User: The target is an ArsR family transcriptional regulator from Clostridium.

Target sequence: MRVNYEILNILYHMEAWSKIVAATQKEIIAALAGEKVIFTEKTIYLHLRELIRLGYVKYGIMKLNAKTYYVSAKGLEWMKEMEKKDF

Starting antibody Fv, each chain numbered sequentially: VH: QVQLVQSGAEVKKPGSSVKVSCKASGGDFSAFVFSWVRQAPGQGLEWMGWILPEQGLTNYAQKFQGRVIITADESSNTAYMELNSLKSEDTAVYYCAKSSFYYVGGTIIKIGPAMAIWGQGTMVTVSS VL: DIVLTQTPLSLPVSLGDQASISCRSSQSLLDRYGKDYLHWYLQKPGQSPKLLIYKASNRASGVPDRFSGSGSGTDFTLKISRVEAEDLGVYFCSQSDLLKPVTFGAGTKLELK

Structure prediction before any mutation:
Amino acid sequence: MRVNYEILNILYHMEAWSKIVAATQKEIIAALAGEKVIFTEKTIYLHLRELIRLGYVKYGIMKLNAKTYYVSAKGLEWMKEMEKKDF
Amino acid sequence: QVQLVQSGAEVKKPGSSVKVSCKASGGDFSAFVFSWVRQAPGQGLEWMGWILPEQGLTNYAQKFQGRVIITADESSNTAYMELNSLKSEDTAVYYCAKSSFYYVGGTIIKIGPAMAIWGQGTMVTVSS
Amino acid sequence: DIVLTQTPLSLPVSLGDQASISCRSSQSLLDRYGKDYLHWYLQKPGQSPKLLIYKASNRASGVPDRFSGSGSGTDFTLKISRVEAEDLGVYFCSQSDLLKPVTFGAGTKLELK
Repeated sequence: MRVNYEILNILYHMEAWSKIVAATQKEIIAALAGEKVIFTEKTIYLHLRELIRLGYVKYGIMKLNAKTYYVSAKGLEWMKEMEKKDF
Repeated sequence: QVQLVQSGAEVKKPGSSVKVSCKASGGDFSAFVFSWVRQAPGQGLEWMGWILPEQGLTNYAQKFQGRVIITADESSNTAYMELNSLKSEDTAVYYCAKSSFYYVGGTIIKIGPAMAIWGQGTMVTVSS
Repeated sequence: DIVLTQTPLSLPVSLGDQASISCRSSQSLLDRYGKDYLHWYLQKPGQSPKLLIYKASNRASGVPDRFSGSGSGTDFTLKISRVEAEDLGVYFCSQSDLLKPVTFGAGTKLELK
């Protein structure tokens, strides 16, 4: 829930919206840390798997054998609904 | 380097439809957002909508909802904008524009949804 | 929809002058990570618009360093340190972040005195 939101939100702000511009887990963790949002590697891994399974995140093009992640259309629509609410 | 080449000028009667094409060359067609923006003679810029071809996702300005259809054909690297039920107020130059990133020394510099690359424009005249 | 108000609407200059154009947004364009989704375009007579500045202050590829963007939140400024003949035309600010409907300011015409 909260971890899923932070991952989706940081992927959006990293502009990871398509396969070629997708981000690795290390890049996601570094970007979150730069925004003072700290989760363990295990937590990020598990939530990325869940977001993939739910269809909010998709795999991008691999970078040097690392999986990459980007926000799906379903994820973007969810972000649009969150931007309309006060938080 | 990416170029956007649009279809030629059209003269239309009220009540008809127009479909403008925008062919991308020299770049990644599916990865980025394509927008359609129009400009009536002597007026400012008006956003109509966008498409993200890779995901088939579209978003339309409320003013055009129900009249505009934006599509893409990945096999031909072409985006399309169809405007139905034309009125004289629809007389304008129609631009396609694309978001982008730049390569600098092998590094991708992301611009986001800013309209980095523009087509040459297509004049559509609606007259009785 | 977010309204962008540009001032002035017409800006007469002499070549070599410094020029300054303002864009005010009806809502803050600043996201939680400090990015402002405000962009500047130049449309020269008879041409398509061309991106000058993206995300408030970043020059697009090939844009001379005499162009600079500044501001945050609701108030943004485009500056040209030394106006050249090729800089004449209409300047538009725009907000675009993929989530909200895109809007444009009405434009500012930079023209010779």

All structures and effects on binding here are a model's predictions, presumably reasonable but not measured.

The first variant combines light p.Asp31Ser, p.Tyr33Phe and p.Leu98Val. Light Asp31 hydrogen-bonds to target His13, light Tyr33 lies against target Asn9, Ile10, His13 and Glu35, and light Leu98 meets target Trp17. What happens?

Advisor: It ranks about level, so the parent sequence stays. The serine only grazes His13, while the phenylalanine and valine preserve their predecessors' packing, which may explain the tolerance.

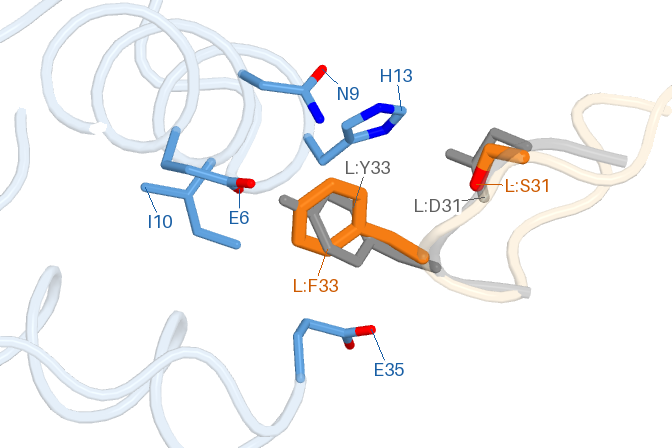
Light p.Tyr33Phe and p.Asp31Ser near target Asn9, Ile10, His13 and Glu35, with old side chains gray, new ones orange and target residues blue. Here and below, any dashes link polar atoms that lie close in one sampled model; the discussion ignores those that don't recur across predictions.

User: What about heavy p.Gln55Phe with p.Ile111Pro? Heavy Gln55 hydrogen-bonds to the target backbone at Trp17, Val71 and Ala73, and heavy Ile111 brushes target Glu15.

Advisor: This pair ranks far lower, and the model cannot place the antibody reliably. Phenylalanine lacks glutamine's hydrogen-bonding amide, and proline restricts the CDR-H3 backbone; either could be responsible.

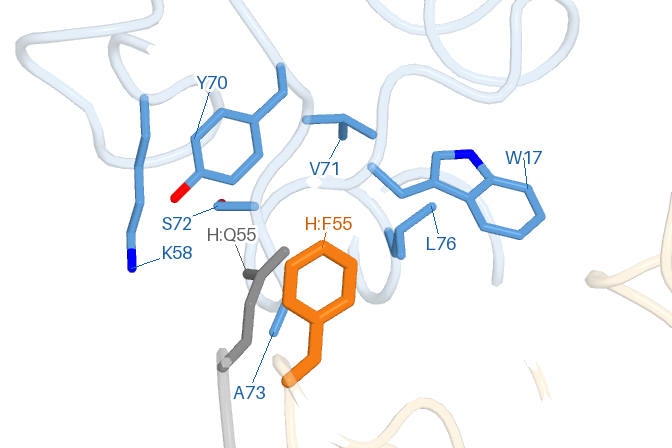
Heavy p.Gln55Phe beside target Trp17, Val71, Ser72 and Ala73.

User: Heavy Ala31, in CDR-H1, lightly touches target Ser18 and Ile20. How does p.Ala31Gly fare?

Advisor: It is predicted to bind better and becomes the parent sequence. The glycine backbone hydrogen-bonds to Ser18, perhaps because losing the methyl group lets the loop settle closer.

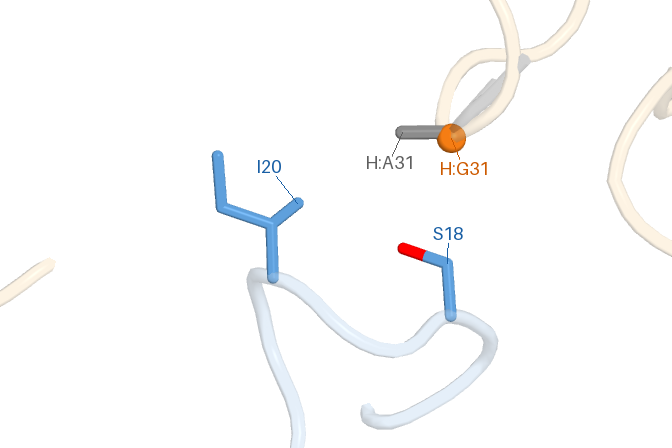
Heavy p.Ala31Gly near target Ser18 and Ile20.

User: Next come heavy p.Glu54Ser, heavy p.Ile111Leu and light p.Tyr37Phe. Heavy Glu54 rests on target Ser18 and Lys19, bonding to the latter's backbone. Heavy Ile111 skims target Glu15, and light Tyr37 hydrogen-bonds to target His13.

Advisor: The variant ranks far lower, with no dependable binding geometry. Serine has less reach than glutamate and phenylalanine lacks tyrosine's hydroxyl, so two hydrogen bonds may be lost, though the leucine could also contribute.

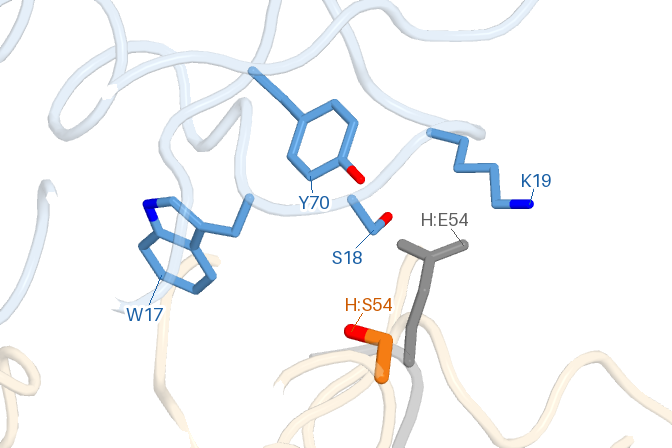
Heavy p.Glu54Ser beside target Ser18 and Lys19.

User: And heavy p.Asp28Pro, heavy p.Leu52Val and light p.Tyr37Asn? The old heavy residues graze target Ile20 and Trp17 respectively, while the tyrosine stacks against and bonds to target His13.

Advisor: Predicted binding is much worse. None of the replacements holds a consistent contact with the target. Asparagine may be too short to reach His13, but its effect cannot be separated from the others.

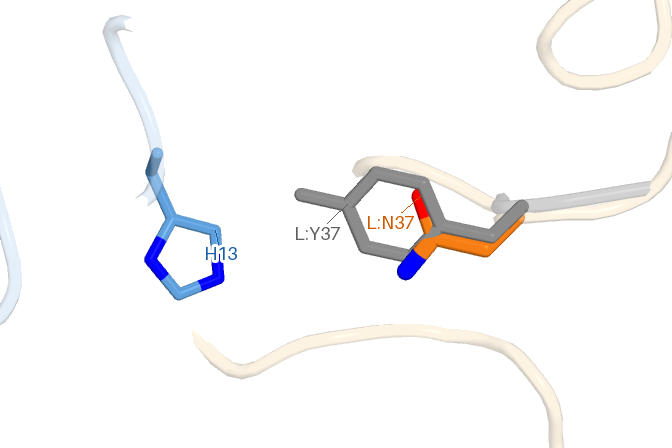
Light p.Tyr37Asn near target His13.

User: What does light p.Leu98Val do alone? In this parent sequence, the leucine contacts target Tyr12, Trp17 and Leu76, and its backbone bonds to Tyr12.

Advisor: It ranks lower. Valine keeps the Tyr12 and Trp17 contacts but misses Leu76, which heavy Leu57 now touches. The shorter side chain probably fills this hydrophobic patch less well, although the first variant tolerated it in a different background.

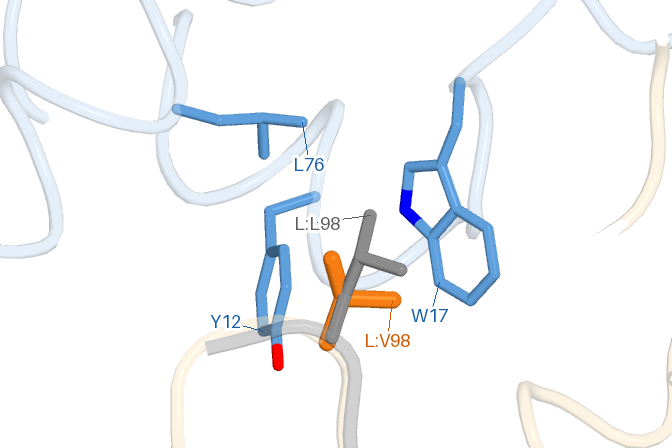
Light p.Leu98Val among target Tyr12, Trp17 and Leu76.

User: Consider heavy p.Leu52Tyr, p.Leu57Ile and p.Phe101Leu. Heavy Leu52 brushes target Trp17, heavy Leu57 sits on target Ala73, and heavy Phe101 covers target Ile20 and Val21.

Advisor: Together they rank far lower. The tyrosine bonds to the Trp17 backbone, the isoleucine retains Ala73, and the new leucine keeps only Ile20. Heavy Lys110 loses its bond to the Val21 backbone. New hydrogen bonds form elsewhere too, but apparently cannot offset a poorer fit.

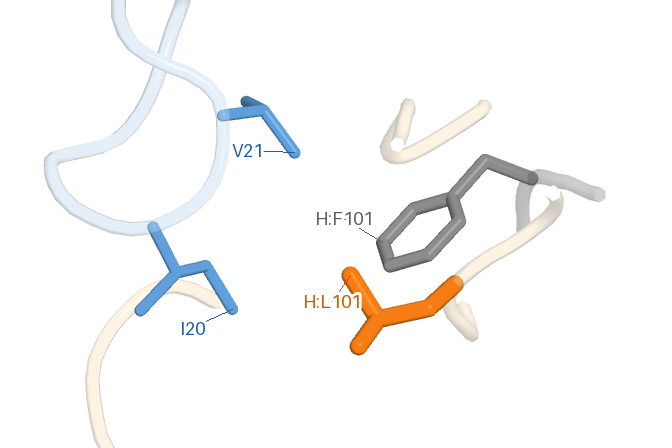
Heavy p.Phe101Leu beside target Ile20 and Val21.

User: Neither heavy Val33 nor heavy Gly56 has a lasting target contact. What follows from p.Val33Pro with p.Gly56Asp?

Advisor: The pair ranks higher and is carried into the parent sequence. The proline just reaches target Trp17, and the aspartate makes no stable contact. Heavy Phe32 now settles on target Ile20 and Val21 as heavy Phe101 leaves Val21, and light Lys35 bonds to the target His13 backbone. Proline may set the shape of CDR-H1, but neither substitution is tested alone.

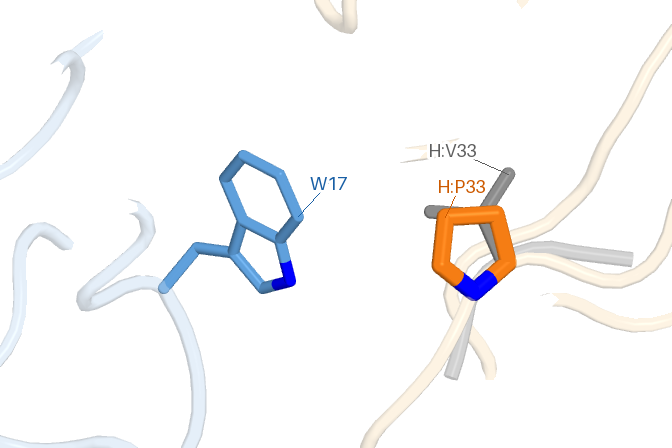
Heavy p.Val33Pro near target Trp17.

User: How about heavy p.Ile111Leu with light p.Lys35Tyr and p.Ser96Ala? Heavy Ile111 grazes target Glu15, light Lys35 bonds to the target His13 backbone, and light Ser96 has no regular partner on the target.

Advisor: This variant is predicted to bind far worse. The tyrosine leans on His13 without the hydrogen bond, while the leucine and alanine change little at the interface. Light Leu99 trades target Leu76 for Lys80. Losing lysine's bond may matter, as may altered support within the loops.

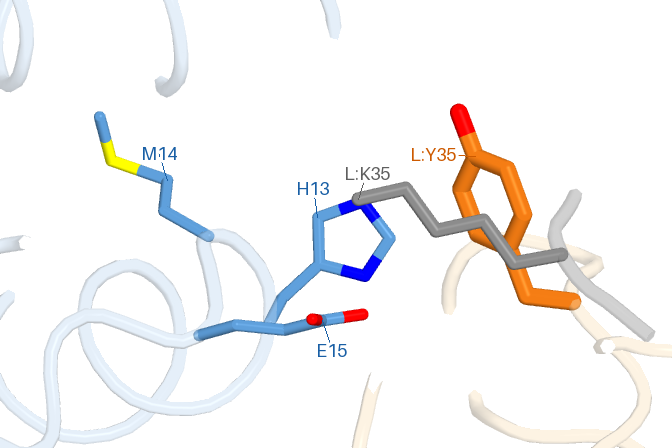
Light p.Lys35Tyr near target His13, Met14 and Glu15.

User: Light Asp97, in CDR-L3, hydrogen-bonds to target Tyr12. What is the effect of p.Asp97Ile?

Advisor: The ranking falls. Isoleucine makes only glancing contact with Tyr12, and its hydrocarbon side chain cannot accept a hydrogen bond, which probably accounts for the loss.

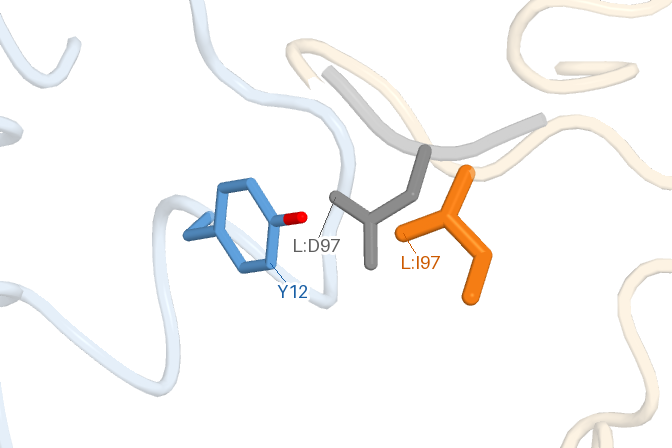
Light p.Asp97Ile beside target Tyr12.

User: Take heavy p.Gly112Pro, heavy p.Pro113Asp and light p.Leu98Ile. The glycine backbone bonds to target Glu15, and the proline lies on target Trp17. The leucine touches target Tyr12 and Trp17, with a backbone bond to Tyr12.

Advisor: That combination ranks far lower. All three replacements touch Trp17, but both backbone bonds disappear, and the aspartate puts negative charge near Glu15. Proline has no backbone NH to donate, so lost bonds and charge repulsion plausibly add up.

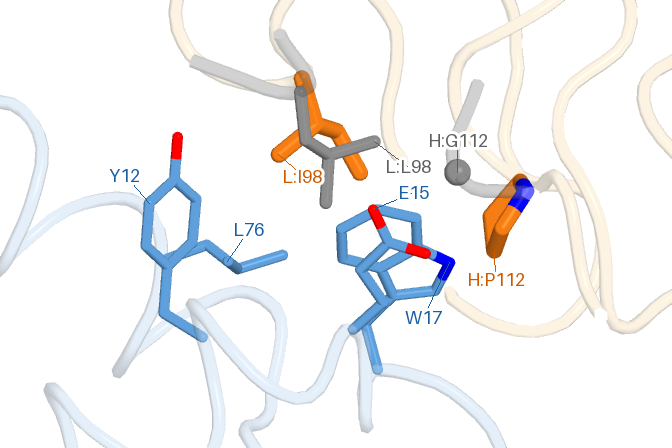
Light p.Leu98Ile and heavy p.Gly112Pro near target Tyr12, Glu15 and Trp17.

User: What of heavy p.Pro33Ile, heavy p.Pro113Ala and light p.Lys35Asp? Heavy Pro33 skims target Trp17, heavy Pro113 rests against it, and light Lys35 bonds to the target His13 backbone.

Advisor: Predicted binding is worse. The isoleucine and alanine both contact Trp17, but the aspartate loses hold of the target, and heavy Phe32 leaves target Ile20 and Val21. Aspartate cannot donate lysine's hydrogen bond, and removing two prolines may loosen the loops.

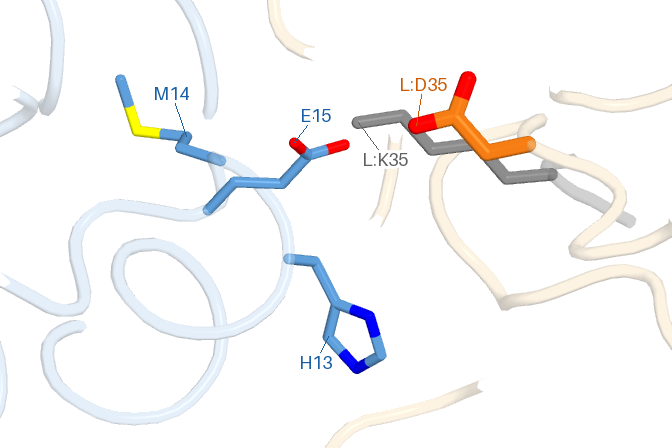
Light p.Lys35Asp near target His13, Met14 and Glu15.

User: Heavy Leu52 has only slight contact with target Trp17. Where does p.Leu52His rank?

Advisor: Far lower than the parent sequence. Histidine grazes target Trp17 and Ser18, while heavy Gln55 stops packing against target Ala73 and light Leu99 leaves target Leu76. The leucine may therefore help position CDR-H2, a job a polar ring could do poorly.

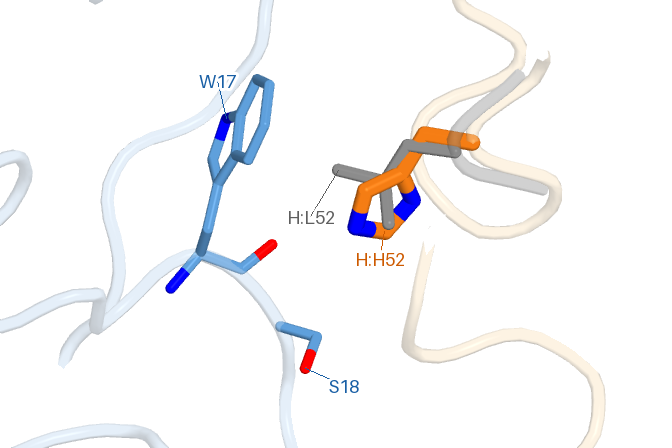
Heavy p.Leu52His near target Trp17 and Ser18.

User: Now heavy p.Phe34His, p.Phe101Val and p.Val104Ser. Heavy Phe101 sits against target Ile20, and the other two have no persistent target contact.

Advisor: This set ranks higher, and all three substitutions join the parent sequence. The new valine only brushes target Val21, while the histidine and serine still make no regular contact. The contacts do not explain the gain, and no single substitution can take the credit.

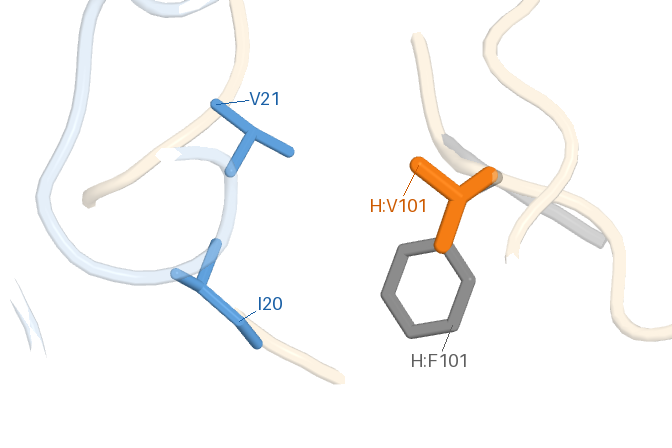
Heavy p.Phe101Val near target Ile20 and Val21.

User: In this parent sequence, light Asp97 still hydrogen-bonds to target Tyr12. How does p.Asp97Ile compare here?

Advisor: Again it is predicted to bind worse. Isoleucine scarcely meets Tyr12, and light Leu99 also loses its backbone bond to that residue. The same result in two backgrounds suggests that this position needs a hydrogen-bond acceptor.

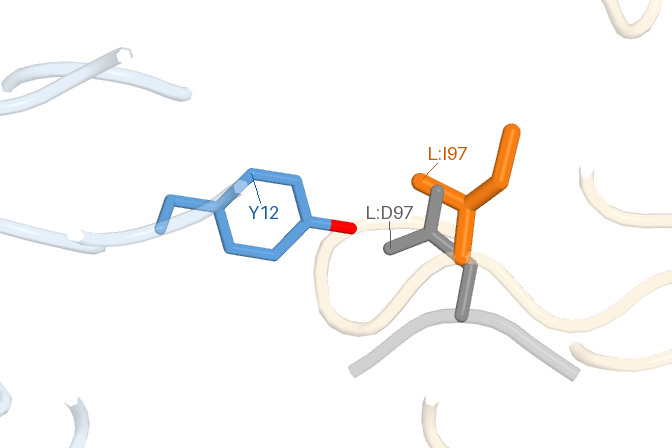
Light p.Asp97Ile next to target Tyr12.

User: What happens with heavy p.Ile111Gly, where the isoleucine just skims target Glu15?

Advisor: It ranks far lower. Glycine grazes Glu15 too, and light Leu99 gains contact with target Lys80, so the contacts offer little explanation. Isoleucine's branched side chain may brace CDR-H3 between heavy Lys110 and Gly112, both of which bond to the target. That would fit the poor showing of the variants containing proline or leucine here.

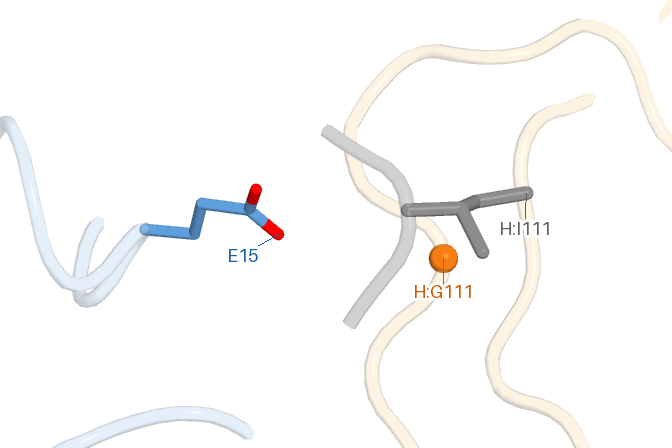
Heavy p.Ile111Gly near target Glu15.

User: Heavy Pro113 lies against target Trp17. And with p.Pro113Trp?

Advisor: The variant ranks lower. Tryptophan contacts both target Glu15 and Trp17, but light Leu98 loses its packing against target Tyr12, and light Leu99 its backbone bond there. Proline's compact, rigid ring probably lets both chains seat together more easily.

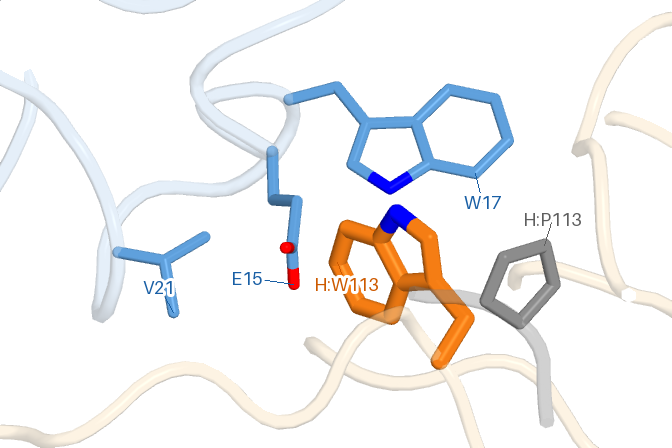
Heavy p.Pro113Trp near target Glu15, Trp17 and Val21.

User: What about heavy p.Leu52Arg, heavy p.Gly112Ser and light p.Tyr33Phe? The leucine brushes target Trp17, and the glycine backbone bonds to target Glu15. The tyrosine bonds to target Asn9 and lies against Ile10, His13 and Glu35.

Advisor: Binding is predicted to be far worse. Arginine bonds to the Trp17 backbone, serine touches Trp17 but gives up the Glu15 bond, and phenylalanine keeps the packing without the Asn9 bond. Heavy Glu54 exchanges its backbone bond to target Lys19 for a salt bridge. Since the first variant tolerated this phenylalanine, the heavy substitutions are the likelier cause.

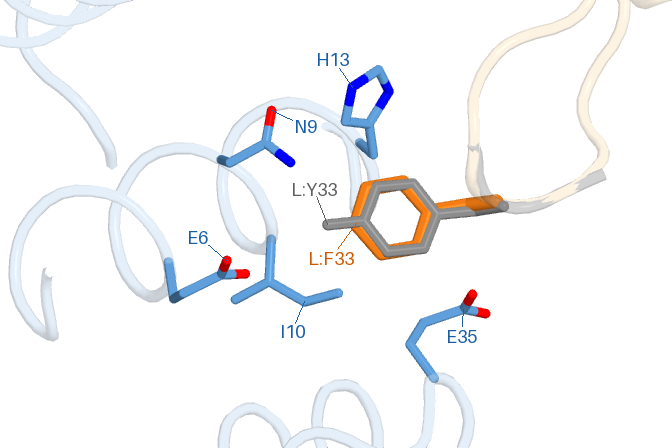
Light p.Tyr33Phe among target Asn9, Ile10, His13 and Glu35.

User: Which design is best overall, and what does this target want from a binder?

Advisor: The best carries heavy p.Ala31Gly, p.Val33Pro, p.Phe34His, p.Gly56Asp, p.Phe101Val and p.Val104Ser, with the light chain unchanged. It ranks far higher than the start, and its interface is confidently modelled.

Its sequence is: VH: QVQLVQSGAEVKKPGSSVKVSCKASGGDFSGFPHSWVRQAPGQGLEWMGWILPEQDLTNYAQKFQGRVIITADESSNTAYMELNSLKSEDTAVYYCAKSSVYYSGGTIIKIGPAMAIWGQGTMVTVSS VL: DIVLTQTPLSLPVSLGDQASISCRSSQSLLDRYGKDYLHWYLQKPGQSPKLLIYKASNRASGVPDRFSGSGSGTDFTLKISRVEAEDLGVYFCSQSDLLKPVTFGAGTKLELK

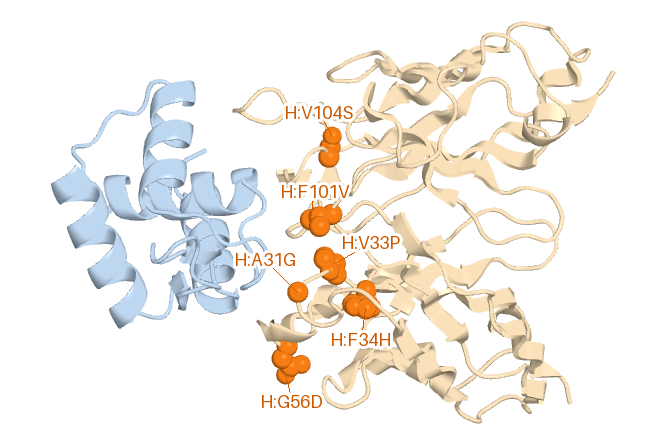
The whole final complex, with the target pale blue, the binder pale orange and side chains that differ from the start as orange spheres.

The predictions favor hydrogen bonds along the target's loop from Glu15 to Val21, supplied by the backbones of heavy Gly31 and Gly112 and by the long polar side chains of heavy Glu54, Gln55 and Lys110. Target Trp17 suits compact nonpolar partners, heavy Pro113 and light Leu98, while heavy Phe32 covers target Ile20.

On the neighboring helix, they favor an acceptor at light 97 for target Tyr12, an aromatic ring at light 33, and light Lys35 reaching the target His13 backbone. Light Arg32 and Lys55 pair with target Glu6 and Glu15, though neither is varied.

The predictions argue against replacing heavy Leu52 or Ile111, despite their slight contacts, and against bulk at heavy 113. With less certainty, since the evidence comes from combined substitutions, they also disfavor negative charge near target Glu15 and replacing light Tyr37 or the residues that bond to the target backbone.